Fitting a minibinder to a strand edge of a bacterial acyltransferase

An exposed strand edge offers hydrogen bonds that almost any backbone could make, so a binder must also suit the aromatic, aliphatic and charged side chains around it. That was the problem a gammaproteobacterial acyltransferase posed for a 68-residue minibinder. All structures and effects on binding here were computed, and should be read as plausible guesses rather than measurements.

Target sequence: MRKFSYFGEGADFRLGAYAIETSRISLGKNVVIRPGTMLFASPQSDLSIQISIEENAMLGSGVHIYVSNHAFNDVTRPIIQQGHQDVKPVCIGKGAWIGANAIILPGVSIGENSVVGAGSVVTRSIPPRVVACGNPAKIVKRLDDEAC

Starting binder: DSRVLMKAIAEVLPDADIAELRTYDEEDEGIAVVRYRLGGDLYQAEFVYDKKTKTVSVDIKLLRRRPQ

This is the structural model for those sequences.
Amino acid sequence: MRKFSYFGEGADFRLGAYAIETSRISLGKNVVIRPGTMLFASPQSDLSIQISIEENAMLGSGVHIYVSNHAFNDVTRPIIQQGHQDVKPVCIGKGAWIGANAIILPGVSIGENSVVGAGSVVTRSIPPRVVACGNPAKIVKRLDDEAC
Amino acid sequence: DSRVLMKAIAEVLPDADIAELRTYDEEDEGIAVVRYRLGGDLYQAEFVYDKKTKTVSVDIKLLRRRPQ
Repeated sequence: MRKFSYFGEGADFRLGAYAIETSRISLGKNVVIRPGTMLFASPQSDLSIQISIEENAMLGSGVHIYVSNHAFNDVTRPIIQQGHQDVKPVCIGKGAWIGANAIILPGVSIGENSVVGAGSVVTRSIPPRVVACGNPAKIVKRLDDEAC
Repeated sequence: DSRVLMKAIAEVLPDADIAELRTYDEEDEGIAVVRYRLGGDLYQAEFVYDKKTKTVSVDIKLLRRRPQ
């Protein structure tokens, strides 16, 4: 589907979900986006993919994904007057499961088959095949106890 | 279901640059409200999927013309 950068076979953008600038969002095959989840791509960058949700990834309800922050380092001006930082793309890796109400911040990559616990705030990238939870999210378990 | 609406959006709006996609799941209807850019103008399309008849209707309106 051209409205998204890519809309994979079997992908399910369920009713109640929300997205901005979908031409900068890629949904892989069999991806599930549940109600209340919000995908915030930005018009401030070129047409490159800013949010990639790879094949078989599942986003729970009420997940929020952001690719840019307001700029805020100039203490002499109100933040609303400082515009936005550059876009930092987000990637949700193949088969990852993002728990309900999790927040994914700009520049984060979630590794393949990793789990983000419900209500987590993910501020840094998560390696493959782990469980991460909390605010800020921390790795709490490795899913494959053997070296890859 | 939602896939019917997503397919309808792709068919009706093949060249649109979507600014905002809102979707709603109502008792008898699925609804997708699409704001999109085409030729510098901003439009809104409302797609309604009737769950009983399994048909999709669409209504399109211009929200804002490109300034001269």

In the starting model, the binder's first strand paired with the target's backbone between Gly16 and Thr22, while its first helix lay against target Phe7, Phe13 and Leu15. Each candidate was made from the best design so far, called the template, and compared with it.

Incorporating D50N left predicted affinity about the same. This position in the binder's third strand made no lasting contact with the target as either aspartate or asparagine, so its charge seemed to matter little. The template stayed as it was.

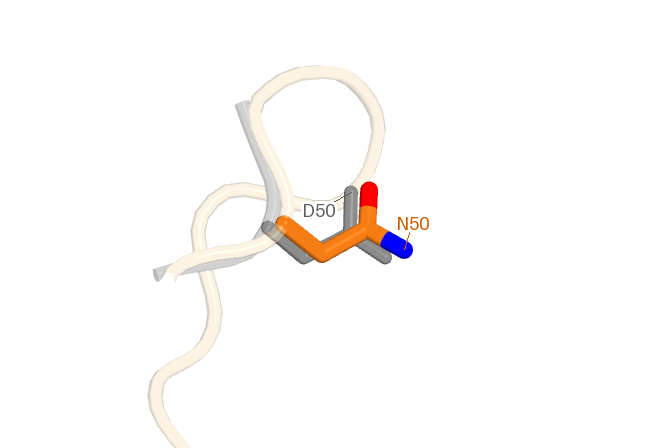
The D50N site has no target residue near enough to draw; close-ups show old side chains in gray, new ones in orange and target residues in blue. These views use one predicted model apiece and draw its polar contacts as dashes; only those that persist from model to model count as bonds in the text.

When D15N, A19G and E20D were put into the binder, predicted affinity fell sharply, and the candidate could not be placed reliably. In the template, loop residue Asp15 grazed target Lys3, while first-strand residues Ala19 and Glu20 hydrogen-bonded to the backbone of target Glu21 and to target Tyr18, respectively. Glycine may have loosened the strand, and the shorter aspartate may have fallen short of the tyrosine.

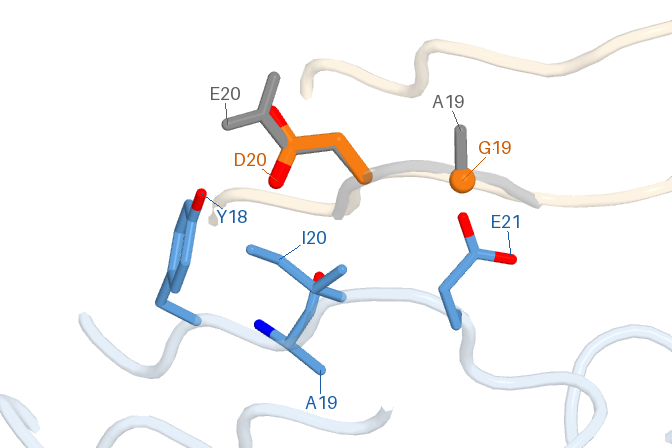
E20D and A19G are laid onto the earlier pose beside target Tyr18, Ala19, Ile20 and Glu21.

With E20I, Y24L and G30M, the predicted interface was far worse than the template's. No dependable binding arrangement emerged. Binder Tyr24 and Gly30, in the first and second strands, had only brushed the target around Leu15, whereas Glu20 both leaned on and hydrogen-bonded to target Tyr18. Isoleucine cannot make that bond, although the other mutations could also have disturbed the binder's sheet.

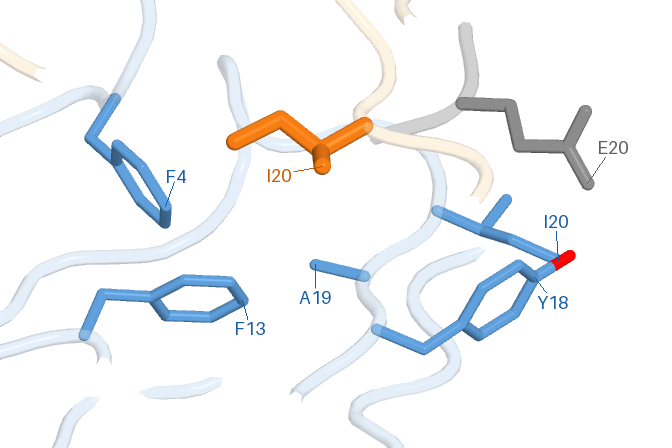
E20I is laid onto the earlier pose near target Tyr18, Ala19 and Ile20.

Once the binder took on S2A, R3D and M6L, its predicted engagement was severely impaired, and its position became uncertain. In the template's first helix, Ser2 hydrogen-bonded to target Asp12 and the Phe13 backbone, Arg3 bonded to the backbone of target Gly10, and Met6 rested on target Phe7 and Phe13. The lost hydroxyl, the reversed charge and the branched leucine were all possible causes.

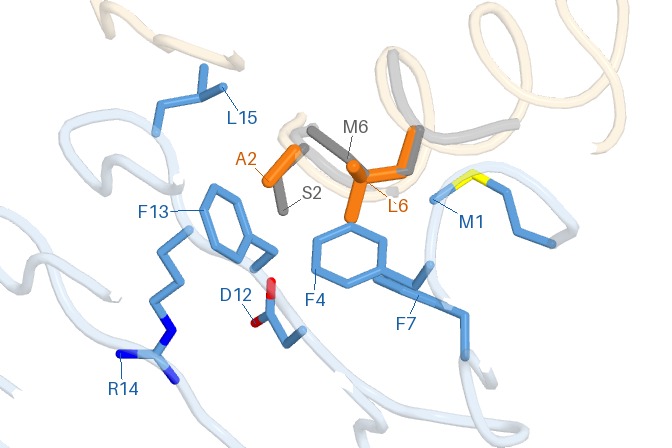
S2A and M6L are laid onto the earlier pose near target Phe7, Asp12, Phe13 and Leu15.

All told, the S2R variant was predicted to bind far more weakly. Binder Ser2 had sat against target Arg14 and Leu15 while bonding to Asp12. Arginine might look like a good partner for that aspartate, but no convincing complex formed. Its bulk, and its like charge beside target Arg14, plausibly outweighed any attraction.

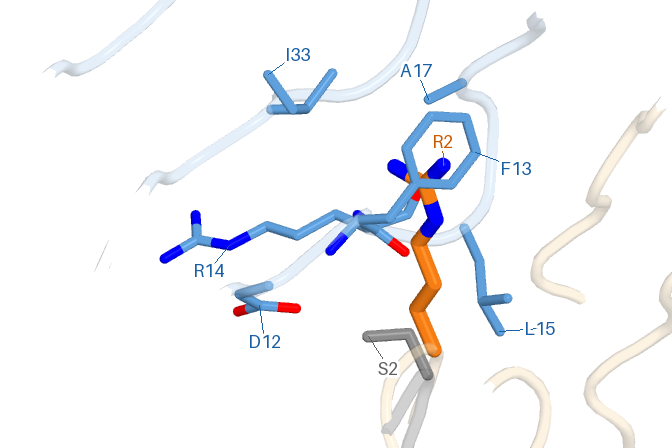
S2R is laid onto the earlier pose beside target Asp12, Phe13, Arg14 and Leu15.

Incorporating R22I greatly reduced predicted affinity and left the binding mode unresolved. Arg22, in the binder's first strand, had lain against target Tyr18. Arginine's long chain and flat tip can cover an aromatic ring, and isoleucine probably could not reproduce that fit, despite being hydrophobic and well suited to strands.

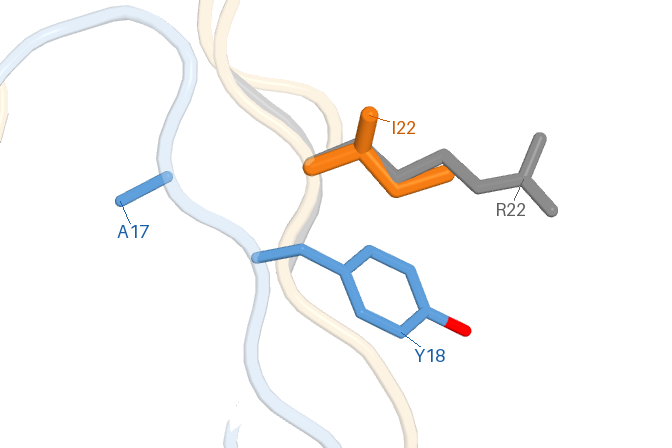
R22I is shown with target Ala17 and Tyr18.

When A10M was put into the binder, predicted affinity rose. Alanine at this first-helix position had scarcely reached target Met1 and Lys3. Methionine settled against target Lys3, Phe4 and Phe7, and its backbone hydrogen-bonded to the lysine. The flexible side chain apparently covered surface that alanine had left unused. Binder Met6 also gained contact with target Phe4, and binder Asp15 formed a salt bridge with target Lys3, while binder Ser2 lost its bond to the target Phe13 backbone. This candidate became the template.

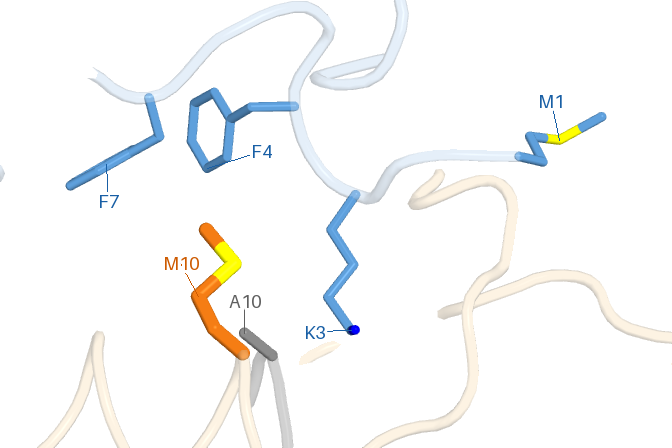
A10M is shown with target Met1, Lys3, Phe4 and Phe7.

With L13D, the predicted interface was far poorer than the new template's, and the binder found no clear position. Leu13, in the loop after the binder's first helix, had bonded to target Lys3 through its backbone. Aspartate has the same backbone atoms and could even attract lysine, so the contacts did not explain the loss. Perhaps leucine helped hold the loop in shape.

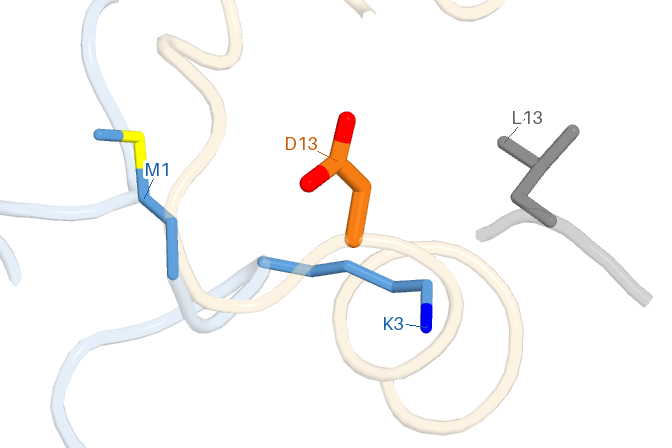
L13D is laid onto the earlier pose near target Met1 and Lys3.

After the binder took on M6W, M10Q and R37H, its expected engagement was much weaker. The two helix methionines had shared a patch formed by target Phe4, Phe7 and Phe13, and second-strand Arg37 had made a salt bridge with target Glu21. Tryptophan may have crowded the patch, glutamine may have fitted it poorly, and histidine is mostly uncharged, but there was no trustworthy structure to check.

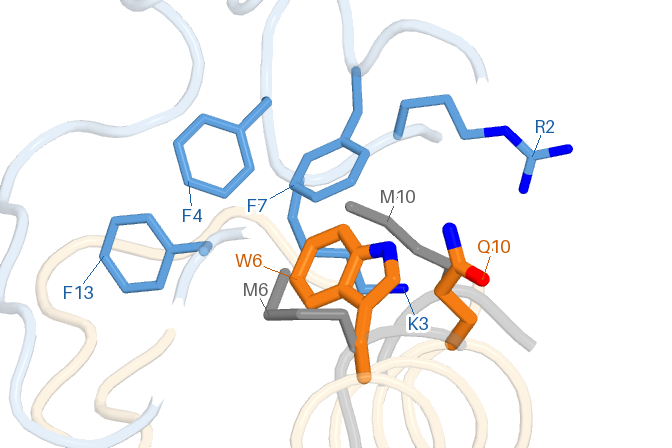
M6W and M10Q are shown with target Lys3, Phe4, Phe7 and Phe13.

Overall, the variant with S2N, R3V and L13V was predicted to bind far more weakly. Binder Asn2 bonded to target Asp12 and the Phe13 backbone but no longer lay against Arg14. Binder Val3 gave up the salt bridge that Arg3 made with target Asp12 in this template, while Val13 kept its backbone bond to target Lys3 and also leaned on it. Binder Met6 lost touch with target Phe4 and Phe13, suggesting that local gains could not offset a less well seated helix.

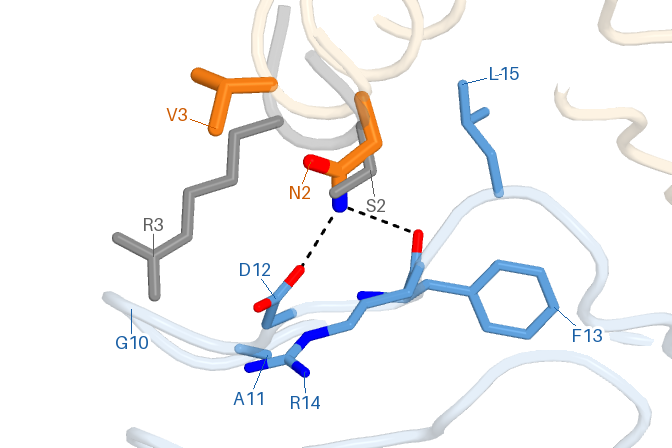
S2N and R3V are shown with target Asp12, Phe13, Arg14 and Leu15.

Incorporating M10D, L21M and D28R boosted predicted affinity. Binder Asp10 traded the methionine's contacts for target Met1 and Arg2, hydrogen-bonding to the latter's backbone. In the binder's first strand, Met21 retained leucine's contacts with target Phe4, Phe13 and the Ala19 backbone, and added target Met1. The binder's loop position 28 stayed clear of the target.

Binder Met6 and Ile9 also met target Met1, and the backbone of binder Pro14 bonded to target Lys3. In exchange, Met6 left target Phe4 and Phe7, and binder Asp15 lost its salt bridge. Gathering hydrophobic side chains around target Met1 may have paid for these losses, though no single mutation could be credited. All three entered the template.

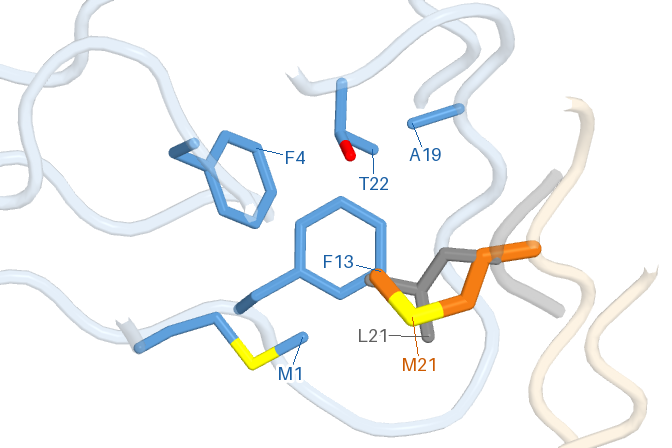
L21M is shown with target Met1, Phe4, Phe13, Ala19 and Thr22.

When D10Y, L13Q and R37Y were put into the binder, predicted affinity dropped steeply, with no well-defined complex. The tyrosines replaced both the carboxylate that bonded to the backbone of target Arg2 and the positive charge that paired with target Glu21. Glutamine might also have unsettled the binder's loop beside target Lys3.

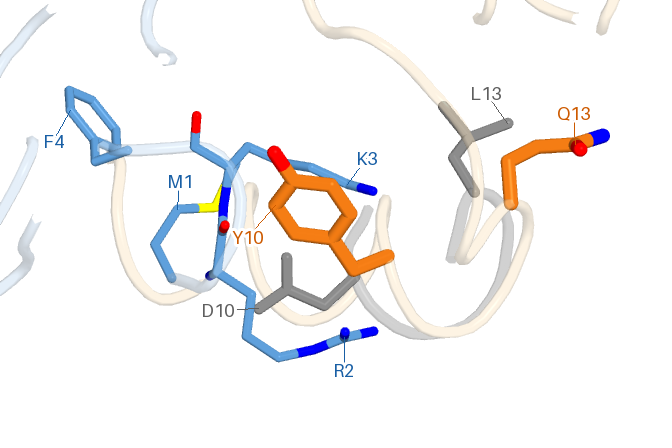
D10Y and L13Q are laid onto the earlier pose near target Met1, Arg2, Lys3 and Phe4.

With M6L, E20S and E46I, the computed interface was far worse than the template's, and its geometry was doubtful. Binder Met6 had touched target Met1 and Phe13, and binder Glu20 had held target Tyr18. The shorter replacements may have lacked the reach. Glu46, in the binder's third strand, had no regular target partner, so any effect there was probably indirect.

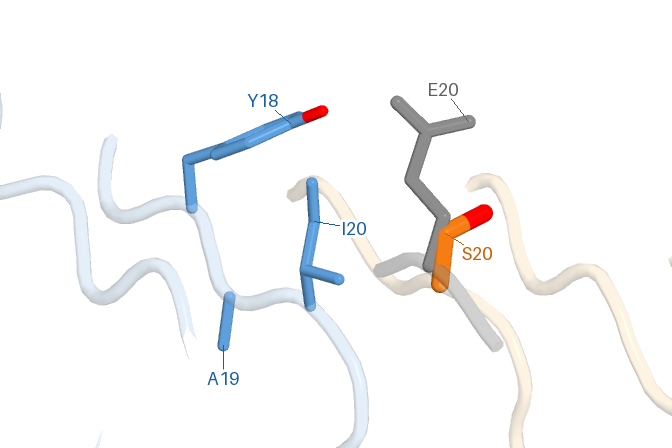
E20S is laid onto the earlier pose beside target Tyr18, Ala19 and Ile20.

Once the binder took on E20D, D25T and R37I, its predicted engagement was badly impaired, and no firm placement remained. Aspartate kept the charge facing target Tyr18 but shortened its reach, threonine altered a first-strand contact with target Leu15, and isoleucine could not form a salt bridge with target Glu21. Any of these could have contributed.

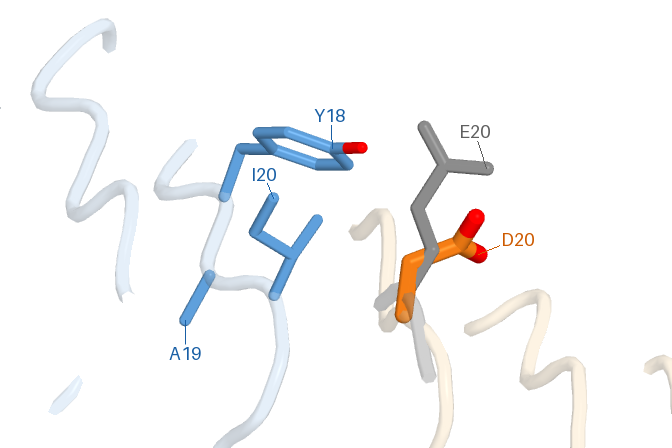
E20D is shown with target Tyr18, Ala19 and Ile20.

All told, the variant with D10P, E20D and R37P was expected to bind far more weakly. The replaced side chains had bonded to target Arg2, Tyr18 and Glu21, respectively, and the new contacts could not be established. Proline lacks the backbone hydrogen that helices and sheets rely on, so it may also have damaged the binder's own fold.

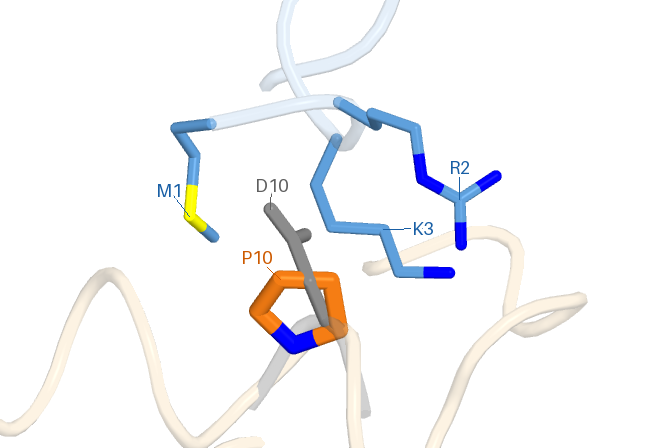
D10P is laid onto the earlier pose near target Met1, Arg2 and Lys3.

Incorporating R66A did not appreciably alter predicted affinity. Neither residue engaged the target from this loop near the binder's end. Binder Arg3 regained its salt bridge with target Asp12, but with no evident net benefit, and the mutation was not carried forward.

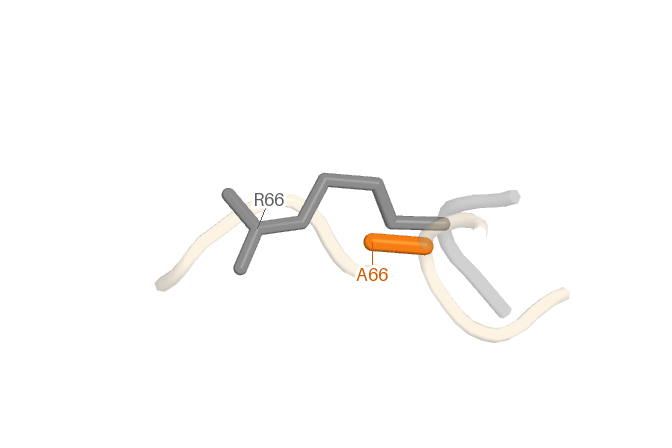
The R66A site has no target residue near enough to draw.

When E20S, D25E and R37M were put into the binder, predicted affinity fell heavily, and the model offered no reliable arrangement. Serine was probably too short to cover target Tyr18, glutamate lengthened the side chain beside target Leu15, and methionine offered much of arginine's length without the charge that attracted target Glu21. Their separate effects remained unknown.

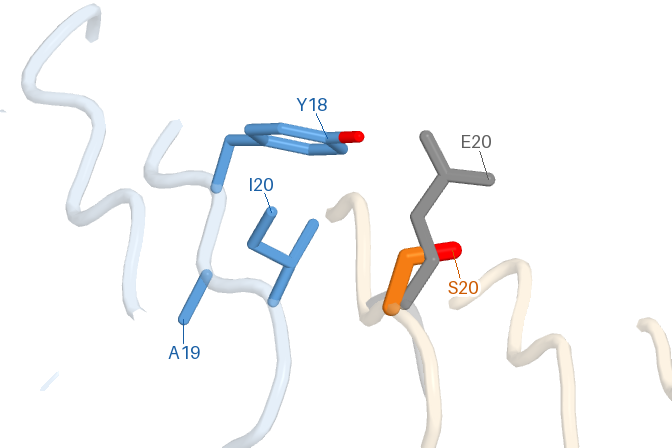
E20S is shown with target Tyr18, Ala19 and Ile20.

With D41S, Q44R and T55K, the predicted interface was better than the template's. These positions in the binder's third and fourth strands made no persistent target contact before or after, so contacts did not explain the gain. Together the mutations made the binder more positive, which might have affected its sheet or its longer-range electrostatics. All three were carried forward.

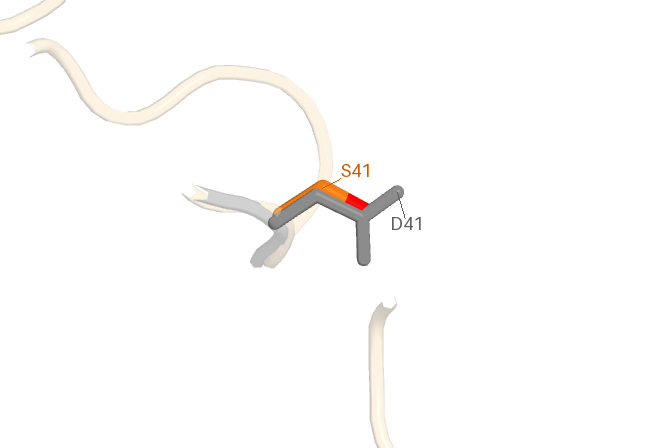
The D41S site has no target residue near enough to draw.

After the binder took on D10E, M21H and R22F, its predicted engagement was greatly impaired, and its placement was unclear. Glutamate lengthened the side chain that had bonded to the target Arg2 backbone. Histidine brought a polar ring to the position facing target Met1, Phe4 and Phe13. Phenylalanine, like isoleucine earlier, may have been a poor substitute for arginine against target Tyr18. The template was retained.

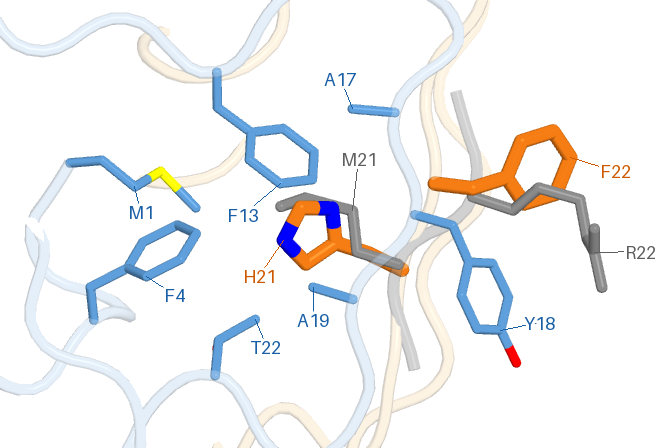
M21H and R22F are laid onto the earlier pose near target Met1, Phe4, Phe13 and Tyr18.

The best design therefore carried A10D, L21M, D28R, D41S, Q44R and T55K relative to the start. It was predicted to bind far better than the starting binder, through a confidently modelled interface.

Final binder: DSRVLMKAIDEVLPDADIAEMRTYDEEREGIAVVRYRLGGSLYRAEFVYDKKTKKVSVDIKLLRRRPQ

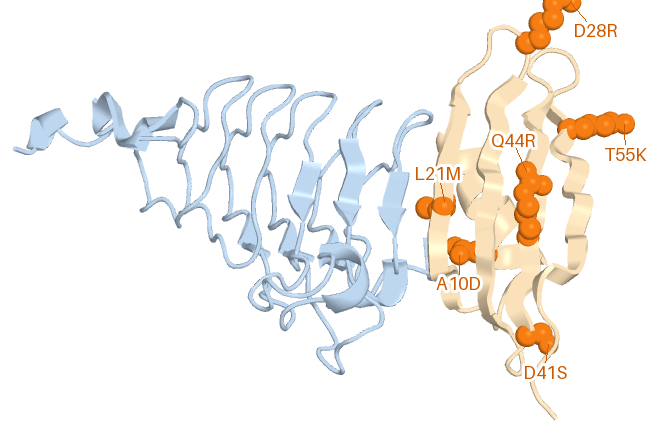
The final complex is shown with the target in pale blue, the binder in pale orange and side chains that differ from the start as orange spheres.

The predictions favored a binder strand whose backbone, at positions 19, 21 and 23, paired with target Glu21, Ala19, Ala17 and Gly16. Around it, they favored hydrophobic binder residues Met6, Ile9 and Met21 against the patch of target Met1, Phe4 and Phe13, with binder Leu5, Thr23 and Asp25 covering target Leu15. Binder position 10 did best when it reached the target's first few residues, as methionine or, alongside L21M and D28R, as aspartate.

Among the other contacts, the predictions favored a small hydrogen-bonding serine at binder position 2 beside target Asp12, leucine at 13 in the loop that held target Lys3, and a long arginine at 22 against target Tyr18. Single mutations supported each of these. Support for binder Arg3 opposite target Asp12, binder Glu20 opposite target Tyr18 and binder Arg37 opposite target Glu21 came only from combined mutations. The changes to avoid were a bulky positive residue at binder position 2, an acid at 13 and a branched hydrophobic residue at 22, along with, less certainly, a shorter side chain at 20, loss of charge at 37 and proline within the helix or sheet.